The target is a DUF2314 domain-containing protein from an unclassified Sphingomonas.

Target sequence: MEAVNWSLDDGEELAALYPKTFLIAPRETRVRLEPGEYAKAIFRFPSAQHENGEAVERMWLIVHSNDNGRYIGRLANEPASKPDDLRLAHGAWIEFEARHIINWENASEESRAAVENPDADFWTGV

Starting nanobody, numbered sequentially like the target: QVQLQESGGGLVQAGGSLRLSCAVSGITRPLYNMYWYRQAPGKQRELVAIIQFTGRTYYADSAKGRFTISRDNTKNTVYLQMDNLKPEDTAVYYCNAEDDLDEYWGQGTQVTVSS

A model of the two together, with the target as the first chain:
């Protein structure tokens, strides 16, 4: 797997630093997400659109697998800023951990279908 | 400071329609994701719809096919068109938006659907 030039913020560290204003679900919930459920993470990535060369965006992932809080999912957002590394795009495969999850949502019929069918219109269509 | 103001709620008969608006003021950074949530009495707040900066949308199963989220980035406004309303849609509807640093919530607008 080629190295990526973007990163995810540690949401557990943020919640500890800002306990009154940065609230996340308990860890026991964040380690048990199932395929089709949504996880939100804070992405940091190089982007020439920003004066400091870095974009920070809160983006959603659809969970595809969970190995005891180690996740593989697919990016369900299109980045608003253009990443320098164009591999960071809607449908990109993302490895993440429970500590990166700042919010979550239940699966939908659409997200479950998107997990079961990697070529579904959700990933490939306009 | 960033402020979100919902409008367009009210009382409507089942099968009817409402259009909610959420105007955002005080913005100094782009708003990336914008959301509608709802909360019925005695229930947890639930996601209804998401619209991304790029216009991509996502809907909860309860809303898909009946509700349409849209945004006007030049007016910094998000809308929720609600059609074929059911009594189960009765709730306070909340607008939510986020930039790279923070998230912001509106005060909510009541939607009541009579049978």
């Amino acid at each position: 797997m080629e190295a990526v030039n973007w990163s995810l913020d540690d949401g557990e560290e943020l919640a500890a630093l800002y306990p009154k204003t940065f609230l996340i679900a308990p860890r026991e919930t964040r380690v048990r997400l199932e395929p089709g459920e949504y996880a939100k993470a804070i992405f940091r990535f190089p982007s020439a659109q920003h004066e400091n060369g870095e974009a920070v965006e809160r983006m959603w992932l659809i969970v595809h697998s969970n190995d005891n809080g180690r996740y593989i999912g697919r990016l369900a957002n299109e980045p608003a800023s253009k990443p320098d590394d164009l591999r960071l795009a809607h449908g990109a495969w993302i490895e993440f951990e429970a500590r990166h999850i700042i919010n979550w949502e239940n699966a939908s019929e659409e997200s479950r279908a998107a997990v079961e069918n990697p070529d579904a219109d959700f990933w490939t269509g306009v | 400071q960033v402020q979100l103001q919902e409008s367009g709620g009210g009382l409507v008969q089942a099968g009817g329609s409402l259009r909610l608006s959420c105007a955002v003021s005080g913005i100094t950074r782009p708003l990336y994701n914008m959301y509608w949530y709802r909360q019925a009495p005695g229930k947890q707040r639930e996601l209804v719809a998401i619209i991304q900066f790029t216009g991509r949308t996502y809907y909860a199963d309860s809303a898909k096919g009946r509700f349409t989220i849209s945004r006007d980035n030049t007016k910094n406004t998000v809308y929720l068109q609600m059609d074929n309303l059911k009594p189960e849609d009765t709730a306070v509807y909340y607008c939510n938006a986020e930039d790279d640093l923070d998230e912001y919530w509106g005060q909510g607008t009541q939607v009541t659907v009579s049978s």

All structures and effects on binding here are computed, reflecting a model's assessment of the interface rather than any measurement.

## Candidate 1

Binder Y32, in CDR1, rests against target E57 and A80, while Q52, in CDR2, hydrogen-bonds to target N77 and the backbone of A76 and E78. Does Y32->K + Q52->E compromise recognition of the target?

Yes, predicted recognition is severely compromised, and no reliable binding arrangement emerges. Glutamate cannot donate hydrogen bonds as glutamine does and may be repelled by target E78, though either substitution could be responsible.

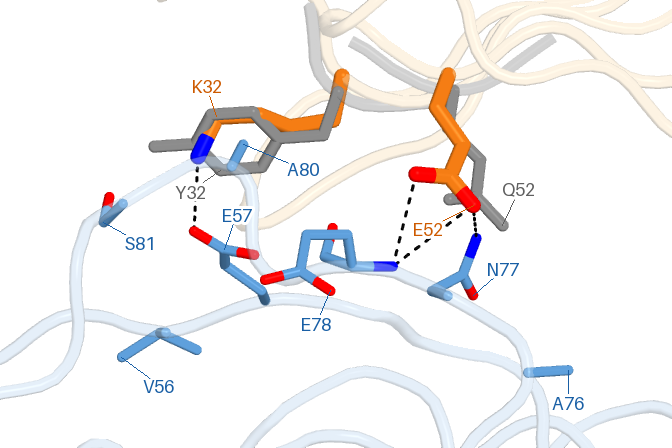
Q52->E and Y32->K near target E57, N77, E78 and A80, with old side chains gray, new ones orange and target residues blue. Each close-up shows one of several predicted models, with close polar atoms joined by dashes; the text follows the consensus of the predictions, so the two can differ.

## Candidate 2

Binder Y58, in CDR2, lies against target A76 and F122 and hydrogen-bonds to the A76 backbone. D100, in CDR3, contacts target V56. Should you expect Y58->E + D100->E to leave binding intact, or change it?

Expect a change, much for the worse. The model cannot place the nanobody with confidence. Trading an aromatic ring for a carboxylate seems more disruptive than lengthening an acid, but the two effects are not separated.

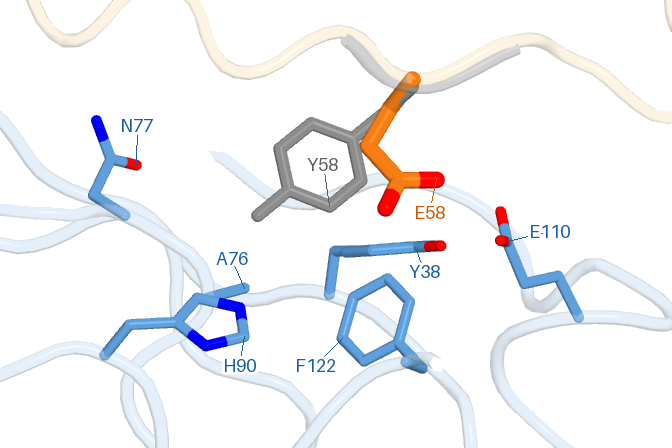
Y58->E, laid onto the parent's pose, near target Y38, A76 and F122.

## Candidate 3

Binder N33, in CDR1, hydrogen-bonds to target N77 and the backbone of target R58, while binder D100 meets target V56. Judge the N33->Y + D100->S variant: does binding drop?

Yes, predicted binding drops steeply, leaving no dependable pose. A bulky tyrosine probably cannot reproduce the bonds of the compact amide.

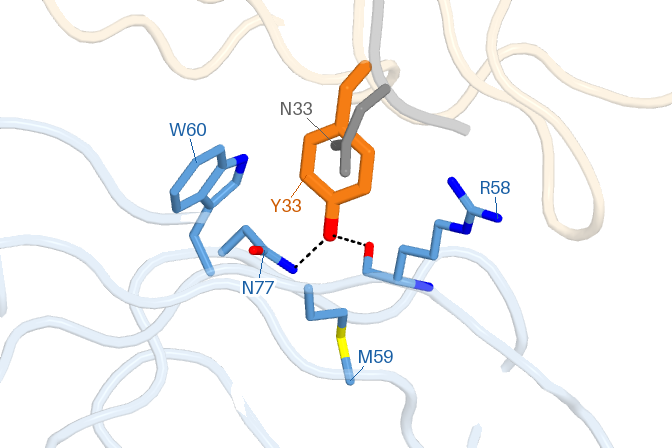
N33->Y beside target R58, W60 and N77.

## Candidate 4

Binder Y32 contacts target E57 and A80, and its neighbor N33 bridges target R58 and N77. Should you expect Y32->F + N33->Y to boost binding?

No, expect a large decline, with the complex left uncertain. Phenylalanine removes only a hydroxyl, so suspicion falls on N33->Y, shared with the previous candidate, although it is not tested alone.

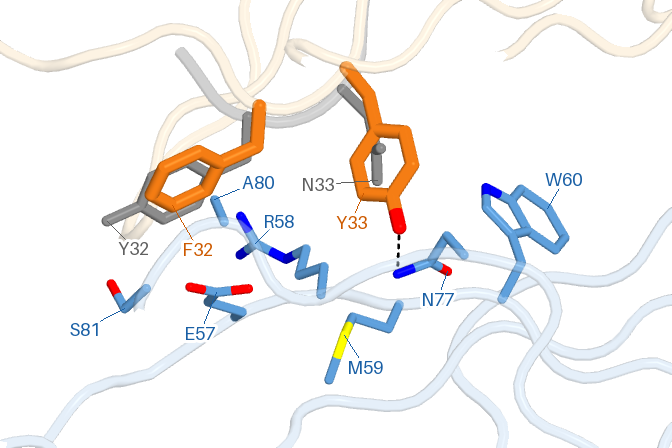
N33->Y and Y32->F near target E57, R58, N77 and A80.

## Candidate 5

In CDR3, binder E98 forms a salt bridge with target K40 and leans on target R58, which binder D102 only grazes. Does E98->W + D102->W compromise recognition?

Yes, modelled recognition suffers badly, and no convincing pose is found. Replacing two acids with large rings plausibly costs attraction to this basic patch and crowds it as well.

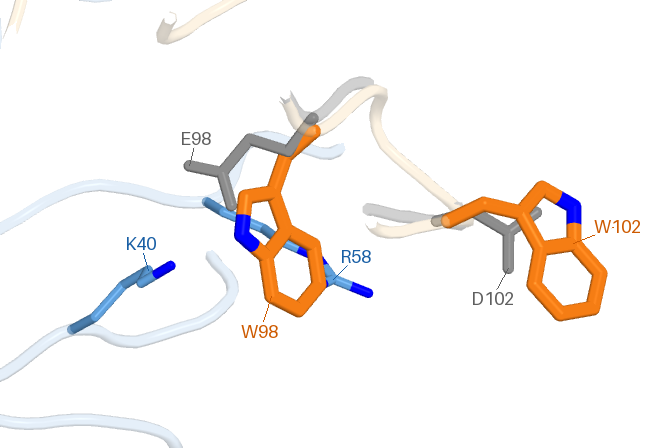
E98->W and D102->W, laid onto the parent's pose, beside target K40 and R58.

## Candidate 6

Binder Y35, in CDR1, sits against target W60 and hydrogen-bonds to both W60 and K40. Binder E98 pairs with the same lysine. Should Y35->F + E98->N leave binding intact, or change it?

The prediction is a change, greatly for the worse, with no trustworthy placement. The ring survives, but its hydroxyl and the nearby negative charge disappear, suggesting that this patch needs polar partners.

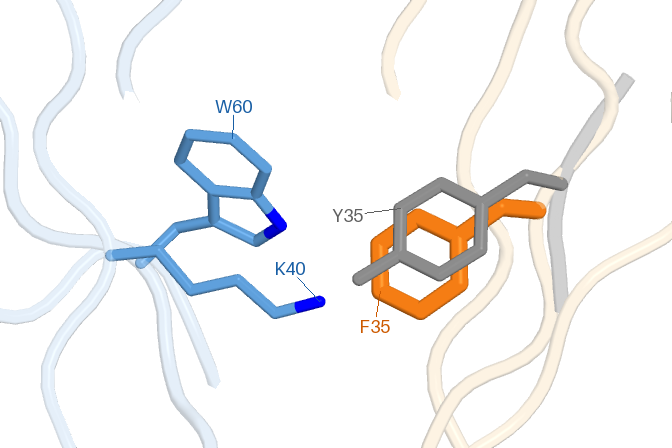
Y35->F beside target K40 and W60.

## Candidate 7

Binder Y32 lies against target E57 and A80, and T54, in CDR2, against target E78. Judge Y32->T + T54->E: does binding drop?

No, predicted binding climbs, and this candidate becomes the parent. Binder T32 only brushes target A80, and E54 has marginal contact with target P79 and A80. These lighter contacts do not explain the gain, though a smaller residue at 32 may let the loops settle differently.

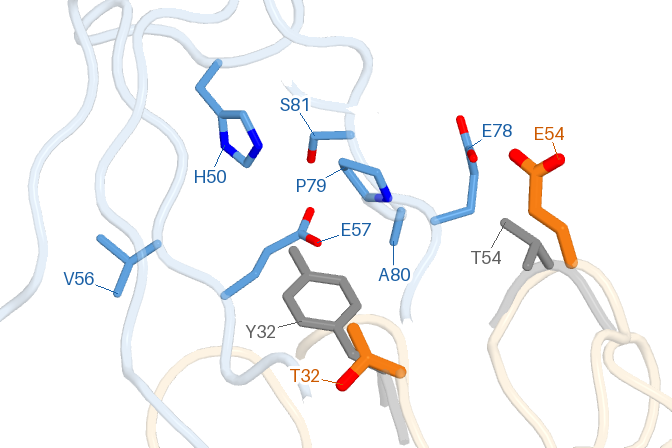
Y32->T and T54->E near target E57, E78, P79 and A80.

## Candidate 8

Binder Y35 still bonds to target K40 and W60, while E103, in CDR3, scarcely reaches target K40 and R58. Is Y35->H + E103->L likely to boost binding?

No, expect a sharp decline. Binder H35 keeps a hydrogen bond to target W60 but loses the packing there and the K40 bond, while L103 settles against target R58. The smaller ring may cover the tryptophan poorly, and removing an acid near basic residues could add to the cost.

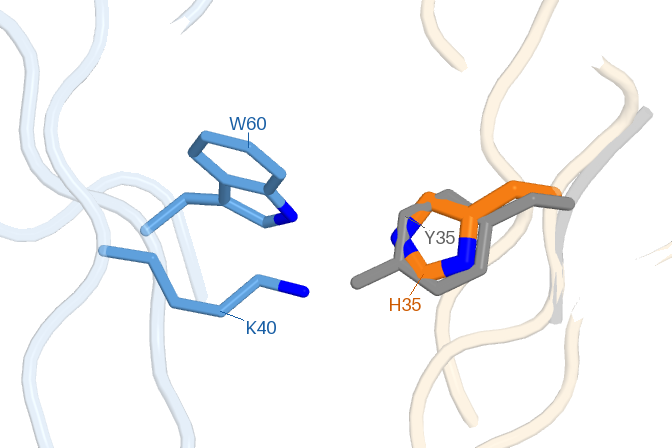
Y35->H beside target K40 and W60.

## Candidate 9

In CDR2, binder F53 contacts target A80 and binder R56 lies along target H90. Does F53->Q + R56->V compromise recognition?

Yes, predicted recognition is far poorer, and the docking becomes unreliable. Polar glutamine may suit the alanine's methyl group less well than a ring does, and valine may be too short to reach the histidine.

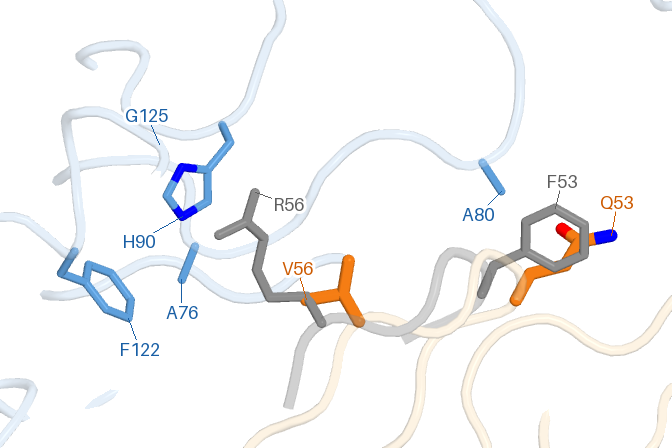
R56->V and F53->Q near target A80, H90 and F122.

## Candidate 10

In the current parent, binder Y58 rests on target Y38 and S108, and binder D100 on target V56. Should you expect Y58->R + D100->A to leave binding intact, or change it?

Expect a change for the better, and both substitutions carry forward. Binder R58 keeps the contact with target Y38, and A100 keeps that with V56. Arginine can lie favorably against an aromatic ring, and alanine avoids putting a charge beside valine, so either could account for the gain.

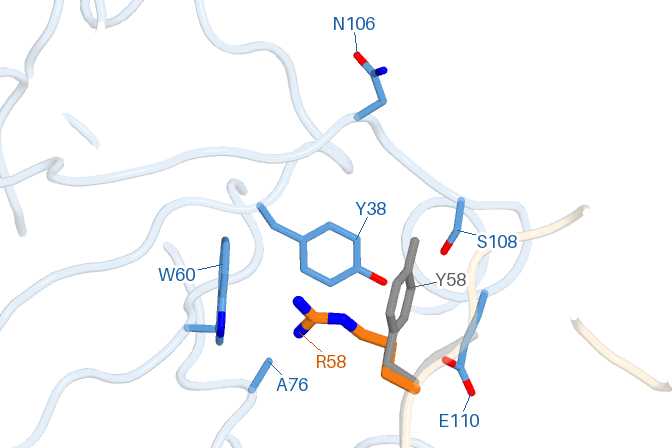
Y58->R near target Y38, S108 and E110.

## Candidate 11

Binder N33 bonds to target N77 and the target R58 backbone, while binder R56 contacts target H90. Judge N33->M + R56->K: does binding drop?

Yes, computed binding falls a long way. Binder M33 touches target N77 but makes neither hydrogen bond, and K56 finds no stable partner. Binder Q52 also loses its bonds to target A76 and N77, and F53 leaves target A80. The spread of these losses suggests that one or both original residues help hold CDR2 against the target.

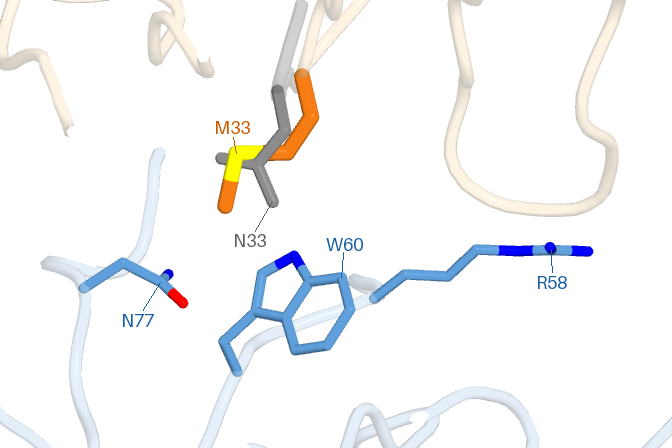
N33->M beside target R58, W60 and N77.

## Candidate 12

Binder E54 now sits against target E78, and binder D102 skims target R58. Should you expect E54->G + D102->G to boost binding?

Yes, a boost is predicted, and this becomes the parent. Binder G54 has no lasting target contact, and G102 still skims target R58. Binder T32 gains contact with target E57, while hydrogen bonds from Q52 to target N77 and from the L101 backbone to target R58 disappear. Relief of repulsion between two glutamates, or extra backbone freedom, may outweigh those losses.

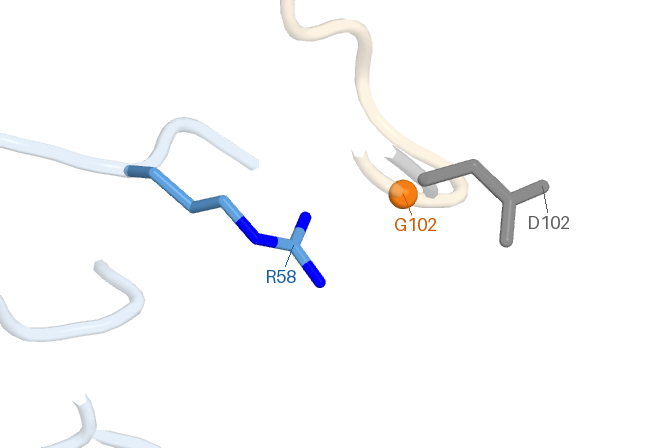
D102->G beside target R58.

## Candidate 13

Binder R56 leans on target H90, and binder G102 is just within reach of target R58. Does R56->H + G102->Y compromise recognition?

Yes, heavily, according to the prediction. Binder H56 merely grazes target E78, and Y102 hardly engages target R58. That arginine gains a backbone hydrogen bond from binder L101 and a salt bridge with binder E103, yet these do not compensate. Losing the H90 contact or the glycine's flexibility may matter more.

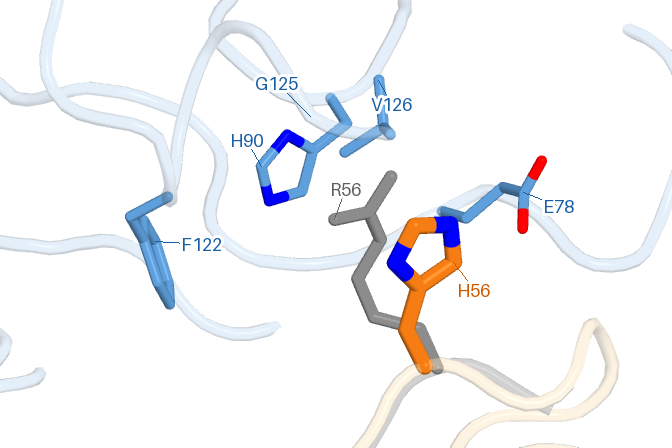
R56->H near target E78, H90 and F122.

## Candidate 14

Binder Y35 now packs and hydrogen-bonds with target W60 alone, and binder E103 lightly touches target K40. Should Y35->P + E103->L leave binding intact, or change it?

Expect a drastic change for the worse, with no credible pose. Proline offers neither an aromatic ring nor a hydroxyl and may distort the backbone. E103->L also appears in candidate 8, so it cannot be assumed harmless.

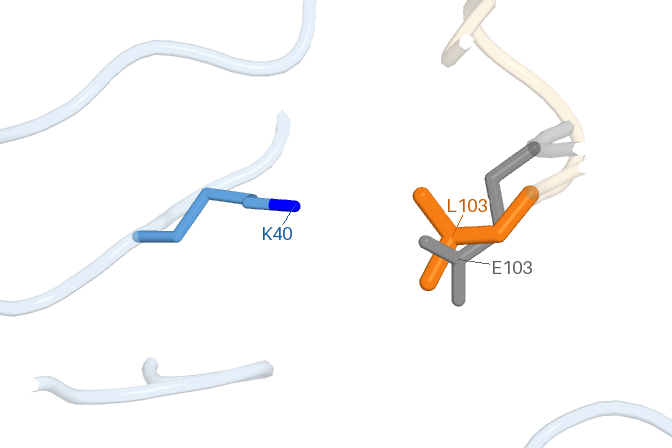
E103->L, laid onto the parent's pose, beside target K40.

## Candidate 15

Binder T32 contacts target E57 and A80, and binder R58 contacts target Y38. Judge T32->L + R58->Y: does binding drop?

Yes, modelled binding drops sharply. Binder L32 retains target E57 but loses A80, while Y58 still meets target Y38. Leucine may fit less well than compact threonine, and restoring tyrosine may undo part of the gain from candidate 10.

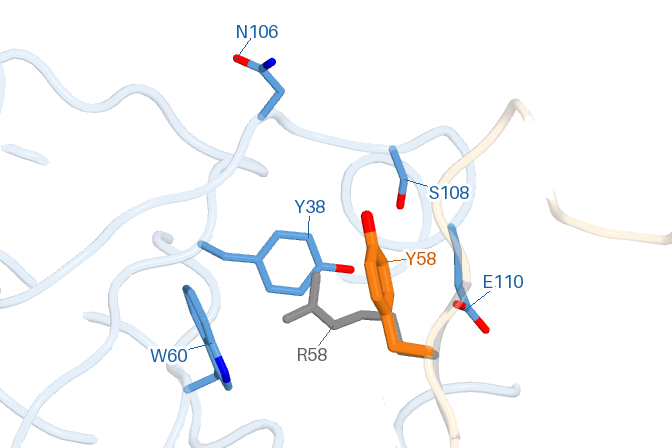
Binder R58->Y near target Y38, S108 and E110.

## Candidate 16

The binder's R58 rests on target Y38, while binder G102 brushes the target's own R58. Is R58->K + G102->A likely to boost binding?

No, a large decline is predicted. Binder K58 contacts target F122 instead of Y38, A102 stays peripheral, and T32 loses target E57. Binder L101 and E103 again gain bonds to target R58. Positive charge alone may not replace arginine's flat end group, although losing the glycine could also contribute.

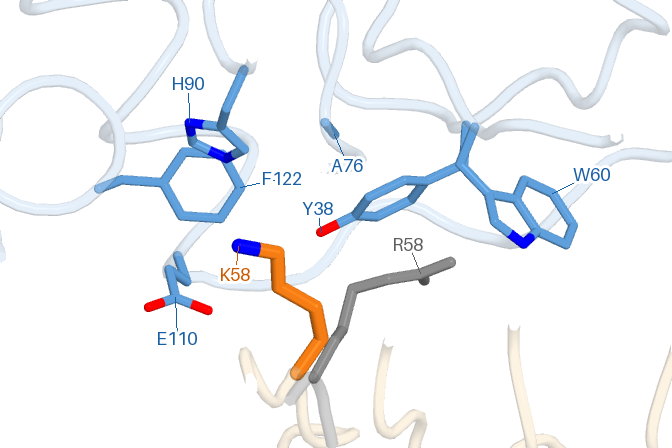
Binder R58->K near target Y38, E110 and F122.

## Candidate 17

Binder Y35 engages target W60, and binder E98 pairs with target K40 while touching target R58. Does Y35->E + E98->R compromise recognition?

Yes, predicted recognition is much weaker, and the model settles on no clear arrangement. The likely reasons are lost aromatic packing against the tryptophan and a positive charge facing two basic residues.

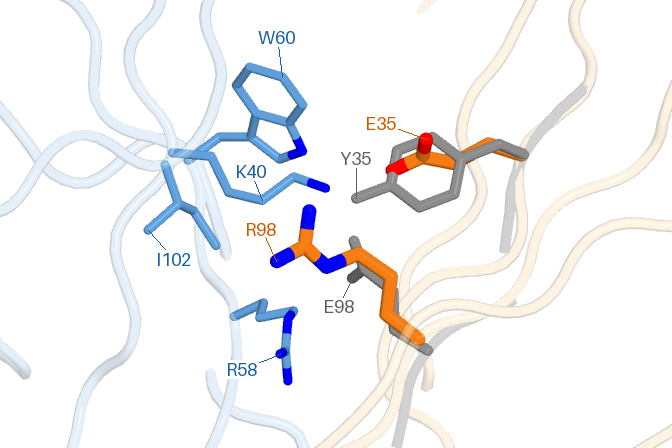
E98->R and Y35->E, laid onto the parent's pose, near target K40, R58 and W60.

## Candidate 18

Binder F53 covers target A80, and L101, in CDR3, makes only faint contact with target R58. Should you expect F53->R + L101->K to leave binding intact, or change it?

Expect a change for the worse, though milder than the other declines. Binder R53 still meets target A80, and K101 still grazes target R58, so the contacts offer little explanation. A charged group may suit the alanine poorly, or lysine may repel the target arginine.

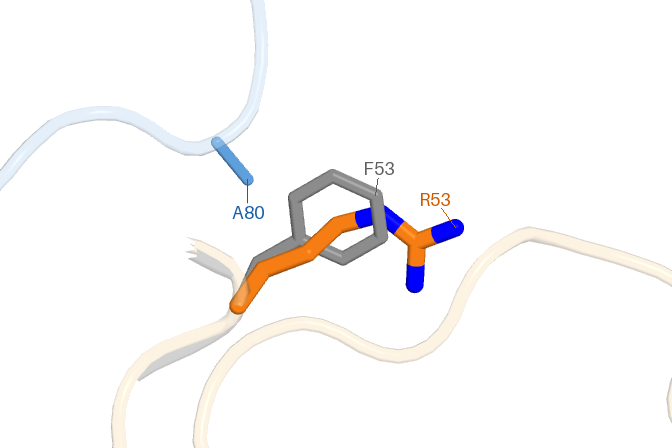
F53->R beside target A80.

## The resulting design

Candidate 12 is the best design, with predicted binding far better than the start. It carries Y32->T + T54->G + Y58->R + D100->A + D102->G, with position 54 passing through glutamate on the way.

Final sequence: QVQLQESGGGLVQAGGSLRLSCAVSGITRPLTNMYWYRQAPGKQRELVAIIQFGGRTRYADSAKGRFTISRDNTKNTVYLQMDNLKPEDTAVYYCNAEDALGEYWGQGTQVTVSS

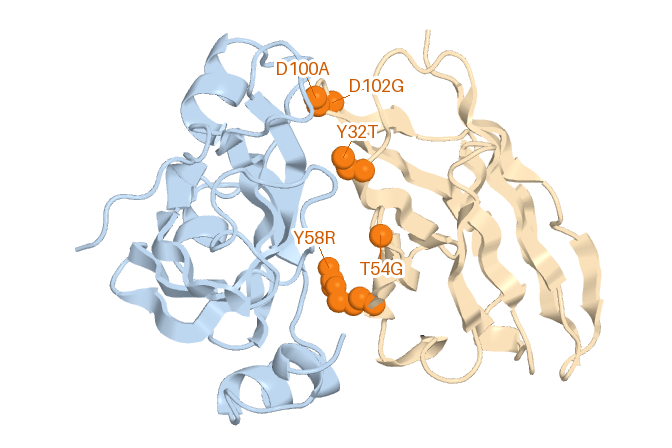
The whole final complex, with the target pale blue, the binder pale orange and side chains that differ from the start as orange spheres.

## What this target wants

Because substitutions come in pairs, preferences at single positions remain inferences. The predictions favor keeping a polar and aromatic core on the binder: a small amide at 33 for target N77 and the R58 backbone, tyrosine at 35 for target W60, glutamine at 52 for the target A76 and E78 backbone, and an acid at 98 for target K40.

Around that core, they favor phenylalanine at 53 against target A80, and arginines at 56 and 58 against target H90 and Y38. Small, uncharged residues suit binder positions 32, 54, 100 and 102. Binder L47, I50, D61 and K64 also contact the target, the last through a salt bridge to E110, but alternatives there are untested.

The predictions disfavor bulk at binder position 33, replacing Y35 or R56, and removing or reversing the charge of E98. They also caution against treating lysine as equivalent to arginine, or pursuing extra bonds to target R58 at the expense of contacts with target H90 and Y38.